# Minibinder substitutions against an archaeal DUF35 domain-containing protein

Target, a DUF35 domain-containing protein from Archaea: MSVGEKYVSKNKQPLVNEIPYSILYKHSYGEVSPFFVGLSKKKLLGTVCRNREKHRNGKDLLFLPPRADCPECLAEVTEWVDLTDADIRIYTFTTAYFAGETFLNKVPFTLINIDVQGYDNSYSKLTSILVVDEPGEINISRDEIKIGMKIKPKFRDVPLEKIDASALYFVPAEKP

Starting minibinder: GVSLQEALALVESVLRPLFDRGYIEVADVERDPRGDVVVILYPGDMPESEYDRLRGIRIVVDRYGQVRAMTAEEVAAFN

Predicted complex (target, then binder):
Amino acid sequence: MSVGEKYVSKNKQPLVNEIPYSILYKHSYGEVSPFFVGLSKKKLLGTVCRNREKHRNGKDLLFLPPRADCPECLAEVTEWVDLTDADIRIYTFTTAYFAGETFLNKVPFTLINIDVQGYDNSYSKLTSILVVDEPGEINISRDEIKIGMKIKPKFRDVPLEKIDASALYFVPAEKP
Amino acid sequence: GVSLQEALALVESVLRPLFDRGYIEVADVERDPRGDVVVILYPGDMPESEYDRLRGIRIVVDRYGQVRAMTAEEVAAFN
Repeated sequence: MSVGEKYVSKNKQPLVNEIPYSILYKHSYGEVSPFFVGLSKKKLLGTVCRNREKHRNGKDLLFLPPRADCPECLAEVTEWVDLTDADIRIYTFTTAYFAGETFLNKVPFTLINIDVQGYDNSYSKLTSILVVDEPGEINISRDEIKIGMKIKPKFRDVPLEKIDASALYFVPAEKP
Repeated sequence: GVSLQEALALVESVLRPLFDRGYIEVADVERDPRGDVVVILYPGDMPESEYDRLRGIRIVVDRYGQVRAMTAEEVAAFN
């Protein structure tokens, strides 16, 4: 049993795994976080603050994972947006390798941070993995991975009672 | 800040498919001098006799809970 699963199991409210992505708003959104309900329904939901005139860059601020308070204008953030079909691109990526020939079949894997077009993403800290679009396929050729590459979210069937960030992963939006 | 336990839980959540397949395992969790948490991963089949020689994959969790992997260049400079 991992340390993280132990603490989540002992301290969680129903339907909520405590997820560090939302540490800045540790308060529950009631019994069920809309973000995690969204994942269980194959939706990627974020929140947005549209007080552009009060923002540093004059743009709508996207929060993914969601936030309930805007760090620039300090207003409560109550508007949710469905980003499932949005234009999402790789902002940064890191492909992880282990040395040694015996491990080549188990790696590489790629961690990504995403960028949603049309928003200021400065406070969107979502991290996920980039995989091939098949169950059980976690490797992708690193020669095909580029900053700005278009991607789309995918969702594993995870019961809402056990939902966490692993329900979400990303695949290339267009085959190379 | 993010506690060591919270950081570990986040990393395991993000990478659960790899953990479930036995591709990776947690070798160590530590806080770096900047206050970020570093989770060190080894291959799941690695003999324990190799642990001291392998640098592993280093996953950084910053004070805001953002997760990223260190690049090979960062791992080289870190050590």

All structures were modeled, and every effect on binding is a prediction rather than a measurement.

## R21V/L41Y

With the starting design as the baseline, R21V/L41Y sharply lowered predicted affinity. Binder Arg21, in the first helix, had hydrogen-bonded to the backbone of target Gly136, which a valine side chain cannot do. Binder Leu41, in the second strand, had only grazed target Phe98. The variant had no reliable pose, and neither substitution could be singled out.

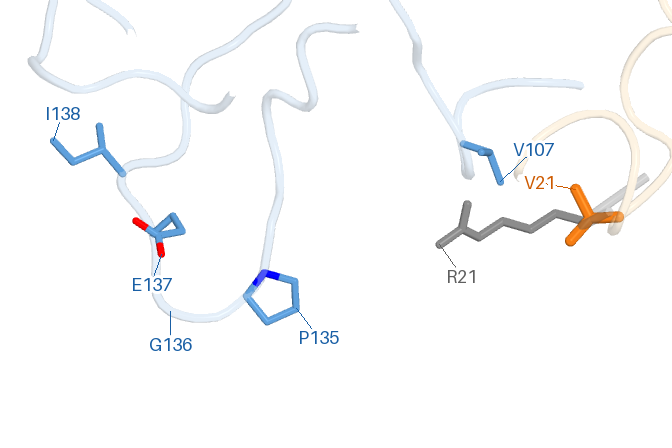
R21V near target Gly136, Glu137 and Ile138, with the old side chain gray, the new one orange and target residues blue. Throughout, dashed lines are the polar contacts of just the one model drawn; some don't hold up in repeat predictions, and the text doesn't count them.

## E12Q/V14I

With E12Q/V14I, predicted affinity rose greatly, and this became the working design. Neither glutamate nor glutamine at helix position 12 made a steady contact. Binder Val14 had only brushed target Leu111 and residues 127–129, whereas Ile14 packed against target Thr127, its extra carbon perhaps filling a gap. The pose shifted, adding a salt bridge from binder Arg21 to target Glu137 and packing between binder Pro43 and target Lys106.

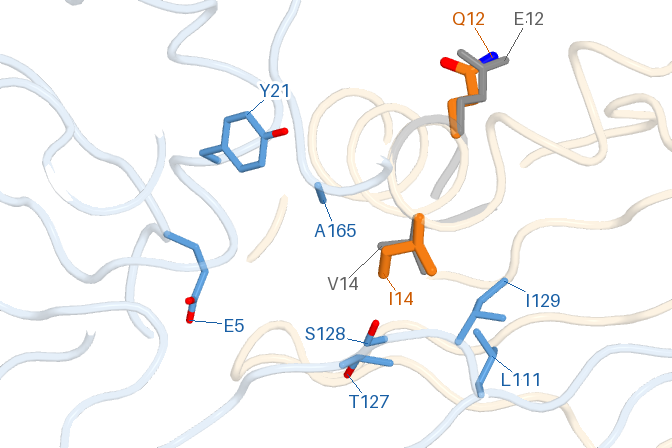
V14I and E12Q, with target Tyr21, Leu111, Thr127 and Ile129.

## I57R/R63E

As a variant of the working design, I57R/R63E was a much weaker binder in the model. Ile57, in the binder's third strand, had rested on target Ala96, Tyr97, Phe98 and Phe109. Arg57 hydrogen-bonded to the Tyr97 backbone but packed only on Phe98, and the pose moved. Loop position 63 made no steady contact either way. A charge on this hydrophobic patch was the likelier, though unisolated, cause.

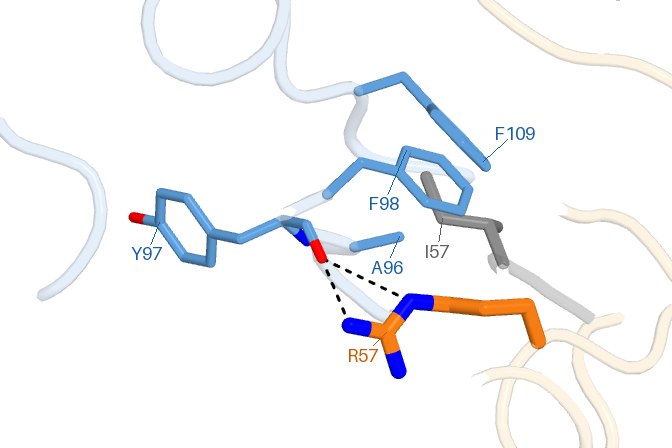
I57R with target Ala96, Tyr97, Phe98 and Phe109.

## A27S/G65E/V67L

With A27S/G65E/V67L, the binder's predicted hold tightened, and all three were carried forward. Binder position 27, previously without steady contact, formed a backbone-to-backbone hydrogen bond with target Ser9. In the fourth strand, Glu65 hydrogen-bonded to target Tyr21, where glycine had offered no side chain, and Leu67 kept valine's backbone bond and packing with target Thr127. The shifted pose also brought the binder's first helix against target Leu15, Asn17 and Tyr21. The gain could not be assigned to one substitution.

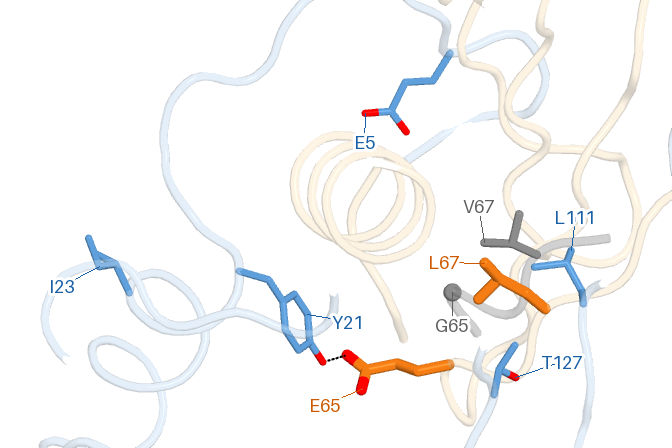
V67L and G65E, with target Tyr21, Leu111 and Thr127.

## I57L

Against the new working design, I57L lowered predicted affinity. Binder Leu57 kept target Ala96, Phe98 and Phe109 but lost Tyr97, and a few contacts gained elsewhere did not compensate. Isoleucine branches nearer the backbone and favors strands, so it may have fitted better despite the identical size.

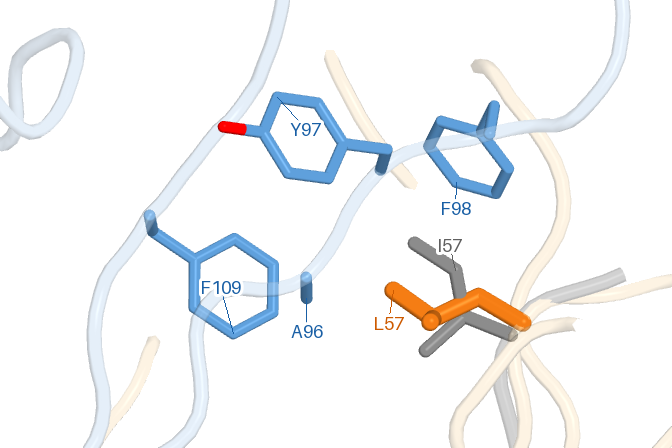
I57L beside target Ala96, Tyr97, Phe98 and Phe109.

## Q12V

With Q12V, predicted affinity stayed about where it was, and Gln12 was retained. That binder glutamine had by now formed hydrogen bonds to the backbone of target Leu15 and Asn17. Valine instead packed on target Tyr7, which binder Arg16, Phe19 and Asp20 also reached in a shifted pose. The new contacts apparently offset those lost.

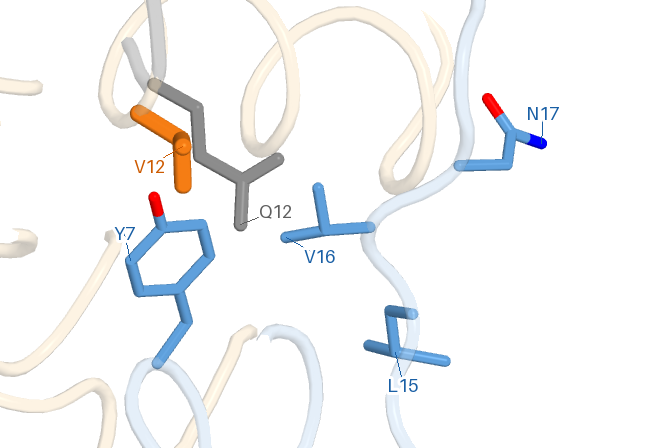
Q12V with target Tyr7, Leu15, Val16 and Asn17.

## L10Y/I57L

L10Y/I57L was predicted to be a weaker binder than the working design. Binder Leu10 had packed on target Tyr21; the bulkier tyrosine met target Ile23 instead, and neighboring helix residues lost target Leu15, Asn17 and Tyr21 as the pose moved. Leu57 kept all four of isoleucine's partners here, but had been unfavorable alone, leaving Tyr10's share uncertain.

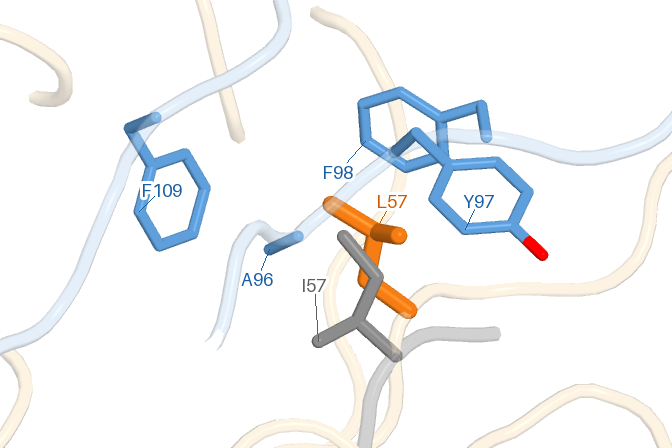
I57L from this pair, with target Ala96, Tyr97, Phe98 and Phe109.

## I14N/E48Y

With I14N/E48Y, the modeled hold loosened drastically, and no dependable pose emerged. Binder Ile14 had packed on target Thr127, and loop residue Glu48 on target Lys12. Polar asparagine probably suited the largely nonpolar surroundings of position 14 poorly, although Tyr48 may have contributed.

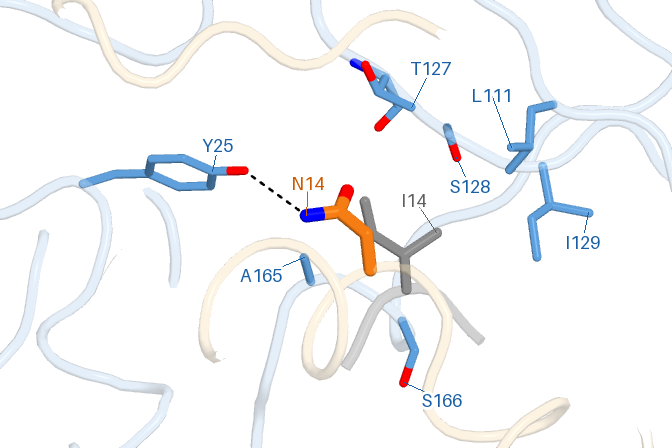
I14N near target Leu111, Thr127 and Ile129.

## P43V/E65Y

Relative to the working design, P43V/E65Y steeply lowered predicted affinity. The binder gave up the proline ring that lay against target Phe98 and Phe103, and the carboxylate that hydrogen-bonded to target Tyr21. Either loss could have mattered, and the pose was too uncertain to separate them.

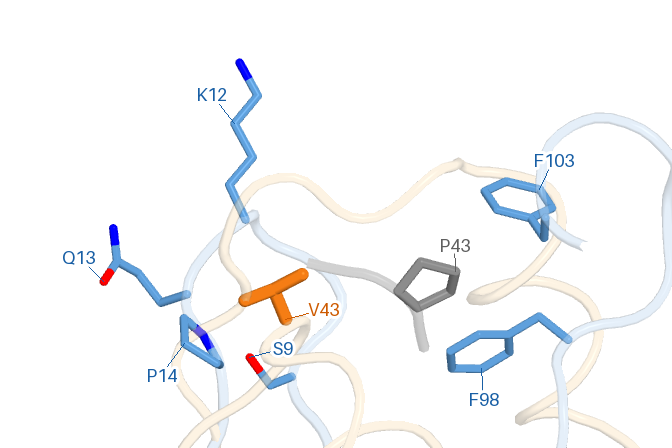
P43V laid onto the earlier design's pose, near target Phe98 and Phe103.

## L4E/D28E/I57L

With L4E/D28E/I57L, predicted affinity fell a long way. Leu4, early in the binder's first helix, had packed on target Glu5, Lys6 and Tyr7; glutamate held none of them. Binder position 28 remained marginal, and Leu57 kept isoleucine's partners. The drop exceeded that of I57L alone, plausibly because a charge replaced the nonpolar contact at position 4.

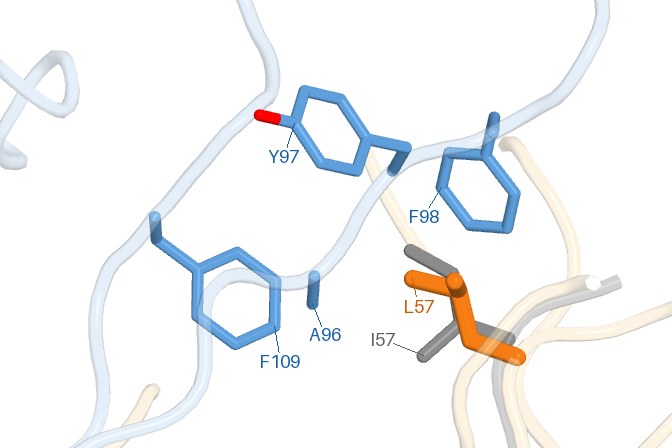
I57L from this triple variant, with target Ala96, Tyr97, Phe98 and Phe109.

## L8A/L15P/L18G

L8A/L15P/L18G was a far weaker predicted binder than the working design and had no trustworthy pose. Binder Leu8 had contacted target Asn17, Leu15 had met target Phe109, and Leu18 had covered target Phe109 and Ile138. The replacements removed nonpolar surface, and proline and glycine probably destabilized the helix too.

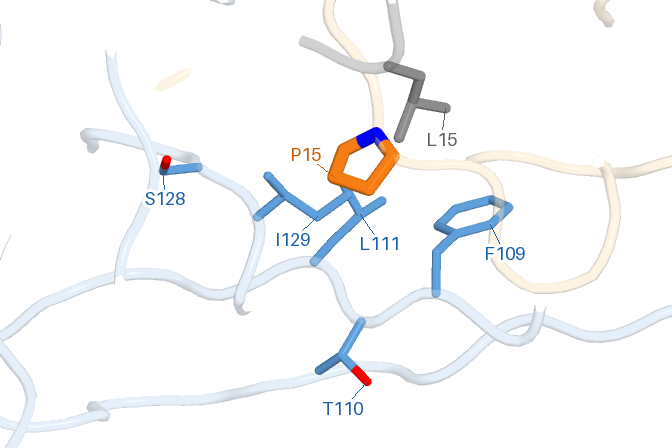
L15P superimposed on the earlier design's pose, near target Phe109, Leu111 and Ile129.

## I14V

With I14V, the predicted hold loosened severely, leaving no reliable pose. This reversion removed just one carbon from the binder side chain that packed on target Thr127. It suggested that a close fit mattered here, and that V14I had contributed to the earlier E12Q/V14I gain.

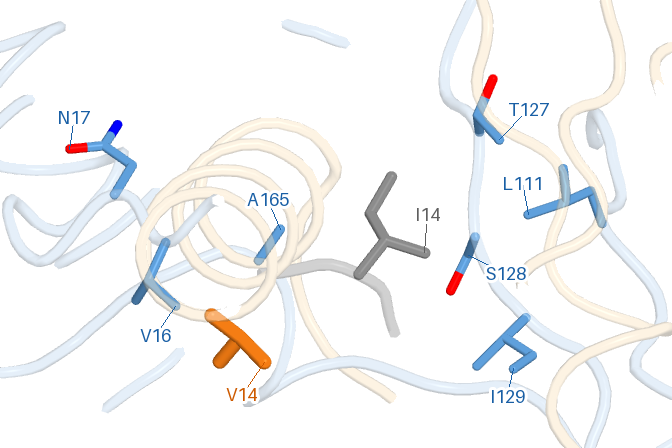
I14V laid onto the earlier design's pose, with target Leu111, Thr127 and Ile129.

## L4Q/R31I/L41M

Compared with the working design, L4Q/R31I/L41M greatly lowered predicted affinity, and its placement was uncertain. Binder Leu4, which had lain along target residues 5–7, became polar. Isoleucine could not reproduce the salt bridge from binder Arg31 to target Glu5, and flexible methionine replaced the leucine then touching target Phe109. Their separate costs were unresolved.

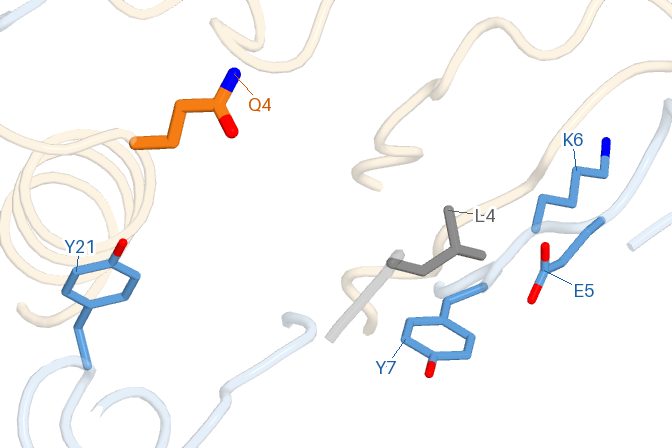
L4Q overlaid on the earlier design's pose, with target Glu5, Lys6 and Tyr7.

## R58Y

With R58Y, predicted affinity rose, and the variant became the working design. Neither side chain at this position in the binder's third strand touched the target steadily, and binder Leu10 and Gln12 even lost some contacts. The interface did not explain the gain; an effect on the binder's own strand was one possibility.

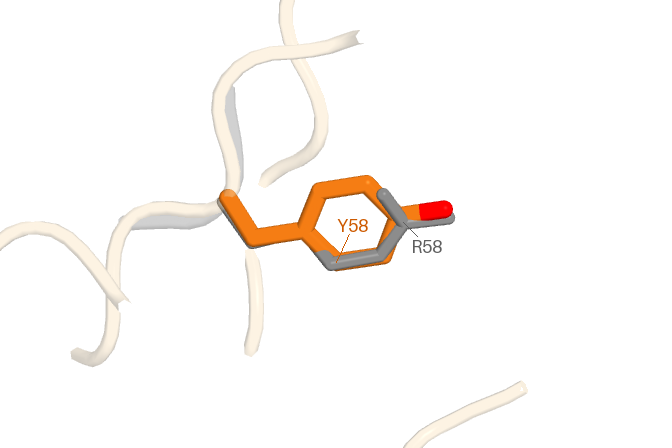
R58Y, with no target residue close enough to be drawn.

## I57L/E65F

With I57L/E65F, the binder's predicted hold became much looser. Binder Glu65, by now packed on target Tyr25, gave way to a phenylalanine that only skimmed target Thr127. Leu57 lost target Tyr97, and in the shifted pose binder Ile59 lost target Phe109. The larger drop than with I57L alone suggested an added cost from Phe65.

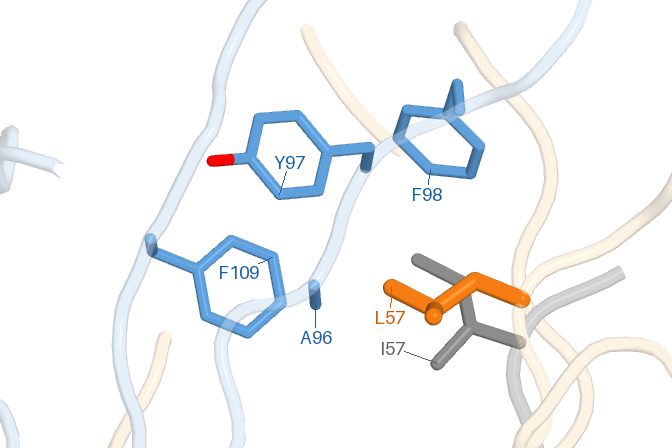
I57L from this variant, against target Ala96, Tyr97, Phe98 and Phe109.

## What the predictions favor

The best design carried E12Q/V14I/A27S/R58Y/G65E/V67L. It had a confidently modeled interface and was predicted to bind far better than the start.

Final sequence: GVSLQEALALVQSILRPLFDRGYIEVSDVERDPRGDVVVILYPGDMPESEYDRLRGIYIVVDRYEQLRAMTAEEVAAFN

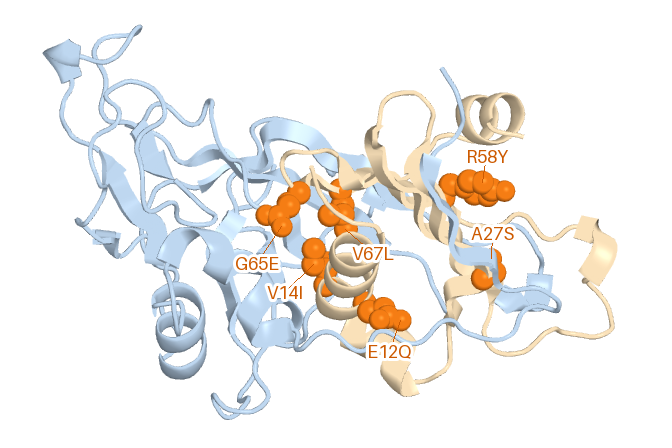
The final complex, with the target pale blue, the binder pale orange and side chains that differ from the start as orange spheres.

The predictions favor closely fitted nonpolar side chains on the target's central strands. The clearest cases are binder Ile14 against target Thr127 and binder Ile57 against target Ala96, Tyr97, Phe98 and Phe109, where even valine and leucine, respectively, fared worse. Binder Leu15, Leu18 and Ile59 also cover target Phe109, Pro43 meets target Phe98 and Phe103, and Leu4 lies on target Tyr7.

Polar contacts complete the modeled interface: binder Leu67 and Ala69 make backbone hydrogen bonds to target Thr127 and Thr94, and binder Arg16 forms a salt bridge with target Asp164. Position 12 accepts glutamine or valine, while tyrosine is preferred to arginine at 58 for unclear reasons.

On evidence from combined substitutions only, the predictions argue against polar or charged residues at binder positions 4, 14 and 57, aromatic replacements for Glu65, and proline or glycine in place of the first helix's leucines.